Interviewer: A tryptophan in a loop stands out at this site on UPF0225 protein E2I14_16750. The binder is a nanobody, and numbering runs sequentially along each chain.

Target: MAKSNQALDCPCGTGKKFEQCCGVYLSGQELAPNALALMRSRYTAYVMEDQAYLQKTWHASTRPAVQLDQQESCKWLGLTIVAQQQDAQHGTVEFIAKYKVNGRAQRLHEKSNFVLEDGAWLYVDGVFPDQ

Starting binder: DVQLVESGGGLVQPGGSLRLSCAASGRTSSINAMGWFRQAPGKEREFVVAISRSGSTYDAVSLEGRFTISRDNAKNTVYLQINSLRPEDTAVYYCASSSLPLFLLASGRYPLDYWGQGTLVTVSS

A model of the two together, with the target as the first chain:
């Protein structure tokens, strides 16, 4: 139900509507043009529970080899971009994602690594500056 | 702080079954995910299975469904049922917990908040 409402602000926090922001990437209409756009679209995919998009944009060398029986529910509360850097084939995005699970607000602070391969940006891995 | 105490390890025959328990104490209200990892001699620690407070589970595909996790939130305890034991399952089994969503933990890339001391499972060869 909520996934079909295309009039909402994009969860990634750009201030644009979903259809004019991450929706273009999640639908497959376009590929994310840079690491920041990919990172924002992957955050939106977590919000929208779009597992196919997350798998497709995860570099094969680091993609988890696990089986999900049920999608765990959490409420995403927002995304803040702390820093970003990119050259022609590599990028990093440092972000804070706030979420709520089991009634408790939490934050995920990650500096994520991305690569461009065969015309597509892919998430590789990350480090956690707060840890 | 959270303290995790494993129990139930021991010596078993191939083809047998074993049930491990992990009891959490302390600030348990902060726990979302609990799970099991194992470390065989001379090998790196590997993910086995995890469960969220809501009951969602993630299993390592390589274990072919022989490992089943369950959770009793009232007792702050998780259980690992291991069936069809093989010599290669010999390892120290560690319980771990985190406040993170389960899907982030299943990648093995995110640090866990708390770890138990481990319980040894030996499958005779």
């Amino acid at each position: 139900m909520a996934k079909s409402n295309q009039a909402l602000d994009c969860p990634c926090g750009t201030g644009k509507k979903f259809e004019q922001c991450c929706g273009v990437y999640l639908s497959g209409q376009e590929l994310a043009p840079n690491a920041l756009a990919l990172m924002r679209s992957r955050y939106t995919a977590y919000v929208m529970e779009d597992q196919a998009y997350l798998q497709k944009t995860w570099h094969a060398s680091t993609r988890p080899a696990v089986q999900l029986d049920q999608q765990e529910s959490c409420k995403w509360l927002g995304l803040t971009i702390v820093a970003q850097q990119q050259d022609a084939q590599h990028g990093t995005v440092e972000f804070i994602a706030k979420y709520k699970v089991n009634g408790r607000a939490q934050r995920l602070h990650e500096k994520s690594n991305f690569v461009l391969e065969d015309g597509a940006w892919l998430y590789v891995d990350g480090v956690f500056p707060d840890q | 702080d959270v303290q995790l105490v494993e129990s139930g390890g021991g010596l078993v025959q191939p083809g047998g079954s074993l049930r491990l328990s992990c009891a959490a104490s302390g600030r348990t209200s902060s726990i979302n995910a609990m799970g099991w990892f194992r470390q065989a001699p001379g090998k790196e620690r590997e993910f086995v299975v995890a469960i969220s407070r809501s009951g969602s589970t993630y299993d390592a595909v390589s274990l072919e469904g022989r490992f089943t996790i369950s959770r009793d939130n009232a007792k702050n305890t998780v259980y690992l049922q291991i069936n069809s034991l093989r010599p290669e399952d010999t390892a120290v089994y560690y319980c771990a917990s985190s406040s993170l969503p389960l899907f982030l933990l299943a990648s093995g890339r995110y640090p866990l908040d708390y770890w138990g001391q481990g319980t040894l499972v030996t499958v005779s060869s």

Designer: All structures and binding effects here are predictions from modelled interfaces, not measurements.

Interviewer: The starting binder has no reliable pose, so its contacts are unknown. What affinity change is expected from p.Thr57Trp in CDR2?

Designer: None to speak of. The pose stays uncertain, and the starting design remains the incumbent.

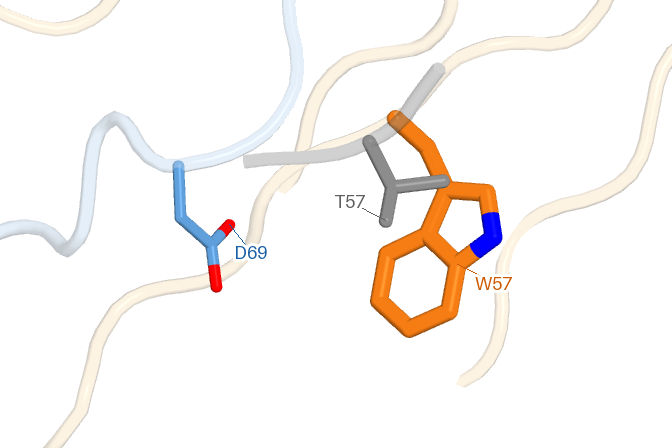
Binder p.Thr57Trp near target Asp69, with the old side chain gray, the new one orange and target residues blue. The close-ups each come from a single predicted structure, whose polar contacts are dashed; some don't hold up in repeat predictions, and the text doesn't count them.

Interviewer: Are p.Leu102Arg and p.Arg109Val, together in CDR3, favourable?

Designer: No, they are predicted to be unfavourable. Neither design has a dependable pose to explain why.

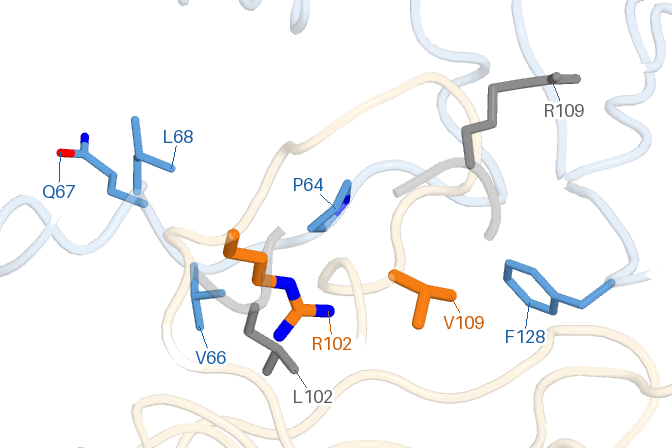
Binder p.Leu102Arg and p.Arg109Val with target Pro64, Val66 and Phe128, the old binder overlaid on the new pose.

Interviewer: Do p.Ala106Gly and p.Tyr110Phe, also in CDR3, make the binder less sticky?

Designer: Yes, in the model. The pose is still unresolved, and neither change can be singled out.

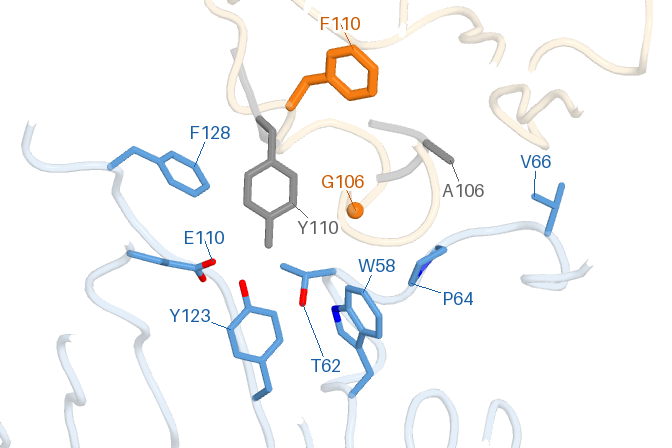
Binder p.Ala106Gly and p.Tyr110Phe with target Pro64, Glu110 and Tyr123.

Interviewer: What is expected of p.Phe103Ile, again in CDR3?

Designer: An increase in predicted affinity, making this the incumbent. A credible pose emerges, with Ile103 against target Tyr46. A smaller, branched hydrophobe may fit there more easily than a ring.

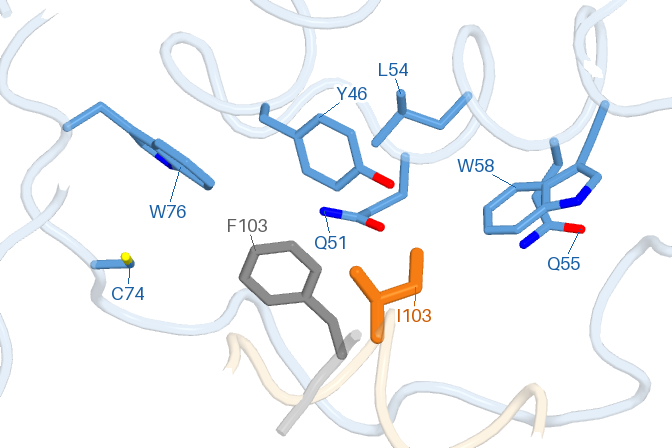
Binder p.Phe103Ile with target Tyr46, Trp58 and Trp76.

Interviewer: Binder Ser29 in CDR1 hydrogen-bonds through its backbone to target Asn102, while binder Leu112 makes no steady contact. Is p.Ser29Ala with p.Leu112Ala favourable?

Designer: Yes, by prediction, and both are carried forward. Ala29 keeps the bond and packs against target Arg104, while Ala112 stays unengaged. Binder Asp59, Ser107 and Tyr110 gain packing, though Leu102 loses it with target Glu72. The closer fit may help, but the credit cannot be divided.

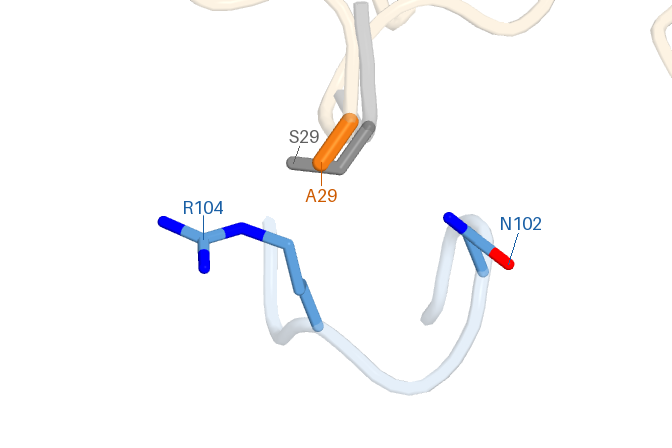
Binder p.Ser29Ala with target Asn102 and Arg104.

Interviewer: Binder Asp59 in CDR2 packs against target Gln67 and bonds to it through backbone and side chain. Does p.Asp59Leu reduce stickiness?

Designer: Yes, predicted binding weakens. Of those contacts only the backbone bond survives, probably because leucine cannot replace the carboxylate's polar interaction.

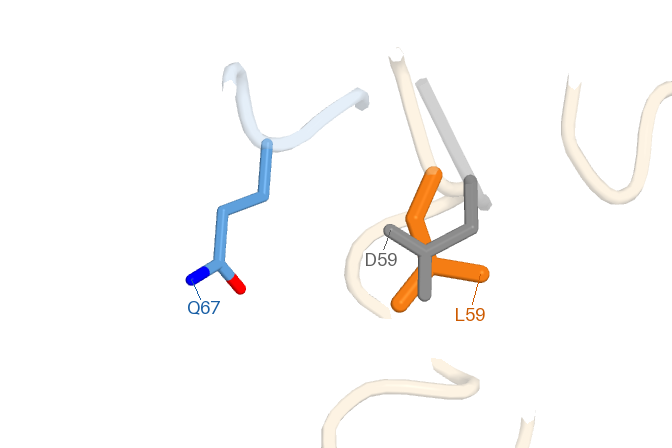
Binder p.Asp59Leu with target Gln67.

Interviewer: Binder Tyr110 lies against target Leu108, Glu110 and Phe128, hydrogen-bonding to target Glu110 and Tyr123. How should p.Tyr110Met affect affinity?

Designer: A large decrease is predicted, and the pose becomes unreliable. Methionine lacks both ring and hydroxyl, which likely anchor this part of the loop.

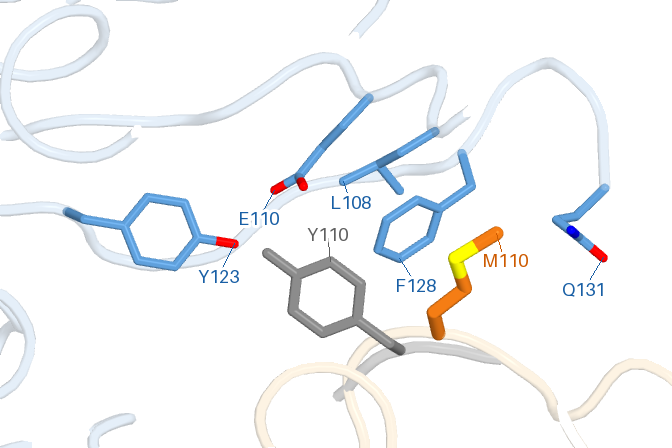
Binder p.Tyr110Met with target Leu108, Glu110, Tyr123 and Phe128.

Interviewer: Binder Ser30 in CDR1 grazes target Val101, Arg104 and Gln106, and binder Arg53 in CDR2 rests on target Asn102. Is p.Ser30Pro with p.Arg53Thr favourable?

Designer: No, the model disfavours it. Pro30 only brushes the target, and the shorter Thr53 hardly reaches Asn102. The backbone bond to that target residue shifts from binder Ala29 to Ile31, suggesting a displaced loop. Either change could be responsible.

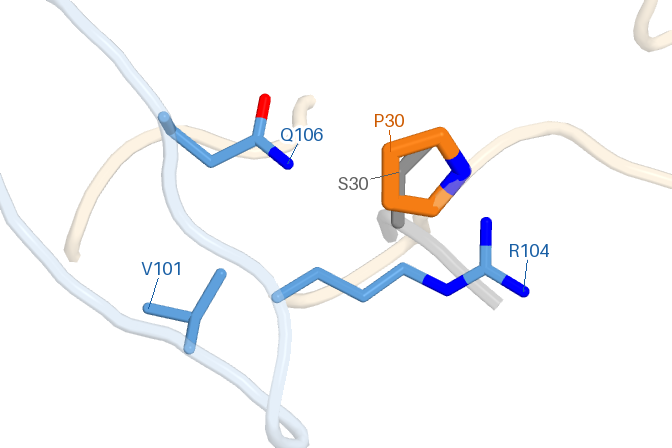
Binder p.Ser30Pro with target Val101, Arg104 and Gln106.

Interviewer: Back at binder Tyr110, with its packing and hydrogen bonds, does p.Tyr110Leu lessen stickiness?

Designer: Yes, greatly, as modelled, and again no trustworthy pose remains. Taken with methionine, this suggests hydrophobicity alone is insufficient here.

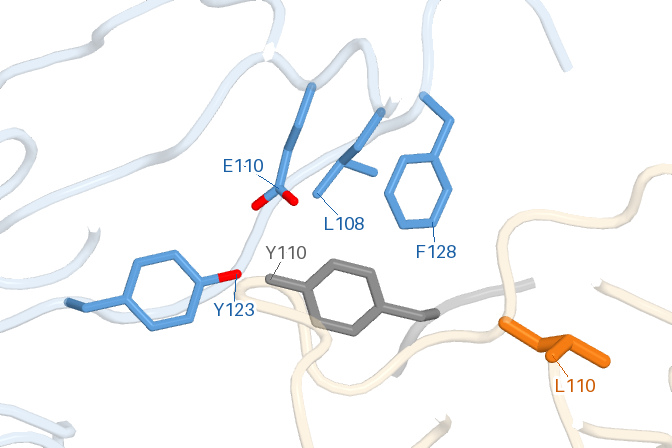
Binder p.Tyr110Leu with target Leu108, Glu110, Tyr123 and Phe128.

Interviewer: Binder Thr57 pairs backbone to backbone with target Asp69. What is expected from p.Thr57Ala?

Designer: A large increase in predicted affinity, giving a new incumbent. Ala57 merely skims target Gln70, and the backbone pairings at binder positions 57 and 59 disappear. However, binder Tyr58 now packs against target Gln70 and bonds to its backbone, and binder Ile103 reaches target Trp58. The small residue may let CDR2 settle differently.

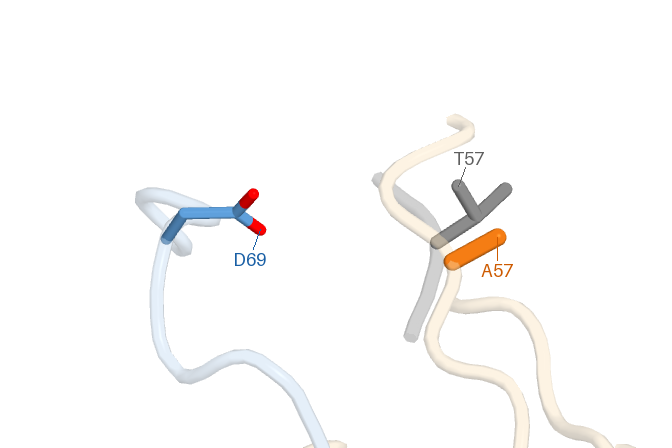
Binder p.Thr57Ala with target Asp69.

Interviewer: Binder Ala106 lightly touches target Pro64 and Val66. Is p.Ala106Leu favourable?

Designer: No, it is computed to be strongly unfavourable. Leucine packs against both, but binder Ser107 loses target Pro64. The bulk may push the loop out of place.

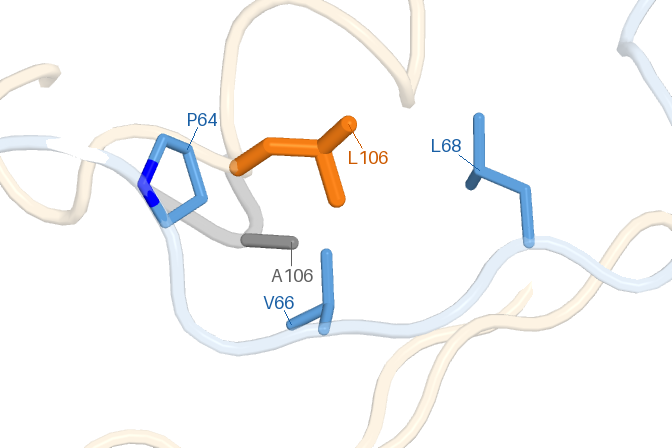
Binder p.Ala106Leu with target Pro64, Val66 and Leu68.

Interviewer: Binder Asn32 in CDR1 bonds to target Glu72 and packs against Val101. Binder Ile103 sits among target Tyr46, Trp58, Pro64 and Leu68. Do p.Asn32Gln and p.Ile103Thr reduce stickiness?

Designer: Yes, sharply, in the prediction. Gln32 keeps target Val101 but bonds to Ser73 instead, while Thr103 leaves the hydrophobic pocket to bond with target Glu72. Vacating that pocket is a plausible cost, though neither change is isolated.

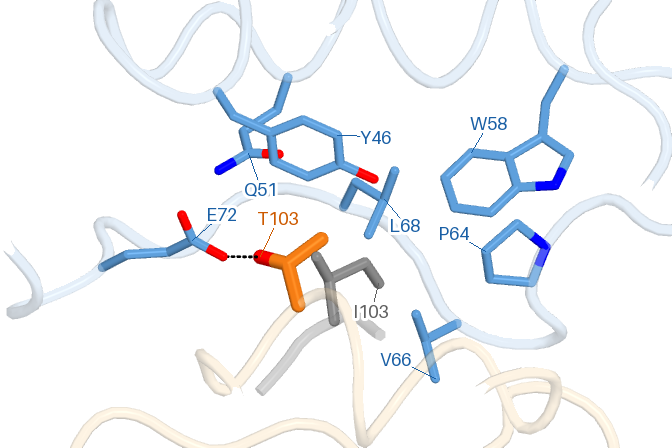
Binder p.Ile103Thr with target Tyr46, Trp58, Leu68 and Glu72.

Interviewer: Binder Ala29 has its backbone bond to target Asn102 and packing against Arg104. What affinity change is expected from p.Ala29Phe?

Designer: A large decrease. Both contacts persist, but binder Asn32 loses its bond to target Glu72, and binder Ser99 and Pro101 lose their bond and packing, respectively, with target Tyr99. New packing nearby apparently cannot offset that rearrangement.

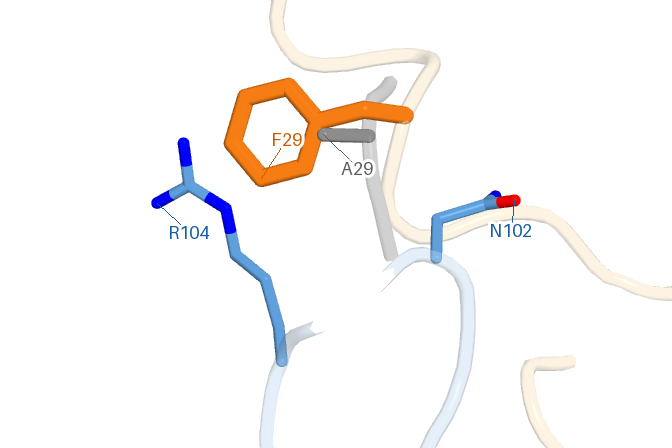
Binder p.Ala29Phe with target Asn102 and Arg104.

Interviewer: Binder Asn32 contacts target Glu72 and Val101, and binder Pro111 in CDR3 lies against target Phe128 and Gln131. Is p.Asn32Tyr with p.Pro111Leu favourable?

Designer: No, predicted binding is much weaker, with no reliable pose. Tyrosine might crowd the interface, or losing proline might loosen the loop.

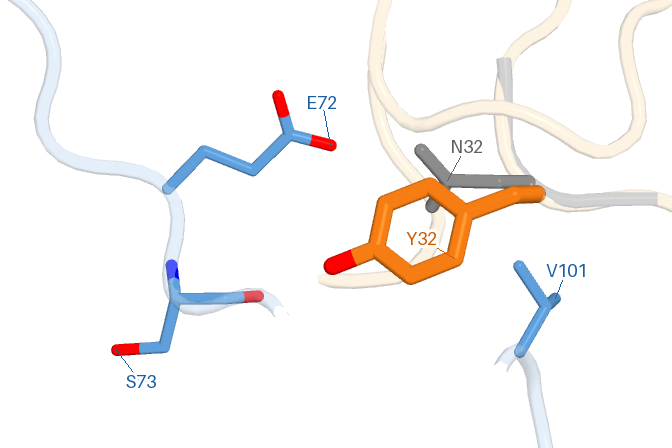
Binder p.Asn32Tyr with target Glu72, Ser73 and Val101, the variant overlaid on the earlier pose.

Interviewer: Binder Ser99 in CDR3 bonds through its backbone to target Tyr99, and both packs against and bonds to target Gln106. Is the p.Ser99Val variant less sticky?

Designer: No, about equally sticky in the model, so the incumbent stays. Valine loses the bond to target Gln106 but keeps the other contacts, suggesting the hydroxyl is dispensable.

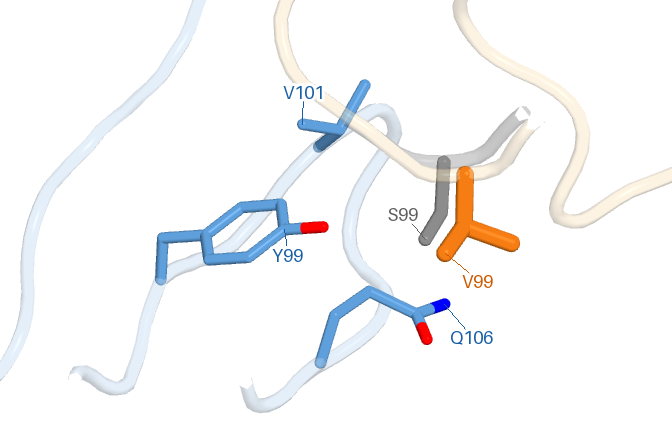
Binder p.Ser99Val with target Tyr99, Val101 and Gln106.

Interviewer: Binder Asp59 now only grazes target Ala65 and Val66. What is expected from p.Asp59Trp?

Designer: A large drop in predicted affinity. Trp59 packs against target Asp69, and the earlier backbone pairings return, but binder Tyr58 loses its packing with target Gln67 and its bond to Gln70. This seems to undo the arrangement that came with Ala57.

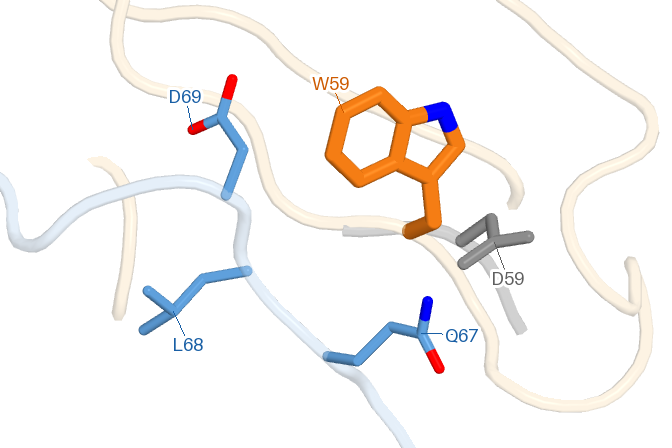
Binder p.Asp59Trp with target Gln67, Leu68 and Asp69.

Interviewer: Returning to binder Ala29, against target Asn102 and Arg104, is p.Ala29His favourable?

Designer: It is predicted to be neutral and is not kept. Histidine preserves both contacts without the losses seen with phenylalanine, so a ring as such appears tolerable.

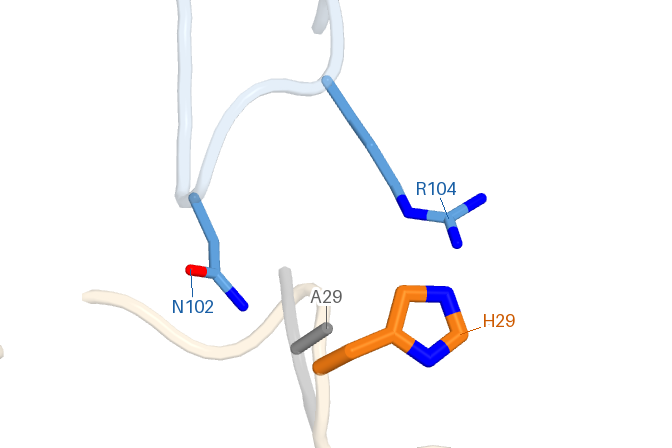
Binder p.Ala29His with target Asn102 and Arg104.

Interviewer: Which design is best overall?

Designer: The one carrying p.Ser29Ala, p.Thr57Ala, p.Phe103Ile and p.Leu112Ala. Its modelled interface is confident, and it is predicted to bind far better than the start.

Final binder: DVQLVESGGGLVQPGGSLRLSCAASGRTASINAMGWFRQAPGKEREFVVAISRSGSAYDAVSLEGRFTISRDNAKNTVYLQINSLRPEDTAVYYCASSSLPLILLASGRYPADYWGQGTLVTVSS

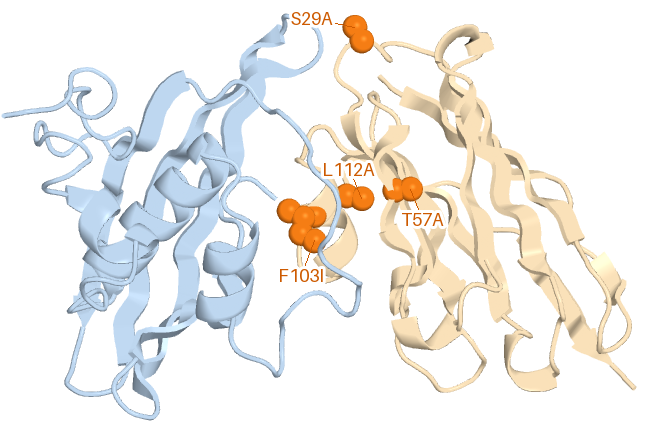
The final complex, with the target pale blue, the binder pale orange and changed side chains as orange spheres.

Interviewer: What does this target want from a binder?

Designer: The predictions favour a compact hydrophobe, isoleucine, at binder position 103, among target Tyr46, Trp58, Pro64 and Leu68. They favour tyrosine at binder 110, its ring against target Leu108 and Phe128 and its hydroxyl within reach of Glu110 and Tyr123. Alanine at binder 57 seems to let binder Tyr58 lie along target Val66 to Gln70. Alanine or histidine suits binder 29, and Asn32 and Pro111 are best kept, though their changes come only in pairs.

The models argue against methionine or leucine at binder 110, leucine at 106, leucine or tryptophan at 59, phenylalanine at 29 and, less certainly, a polar residue at 103. Extra packing at one position tends not to pay when it costs the neighbours their contacts.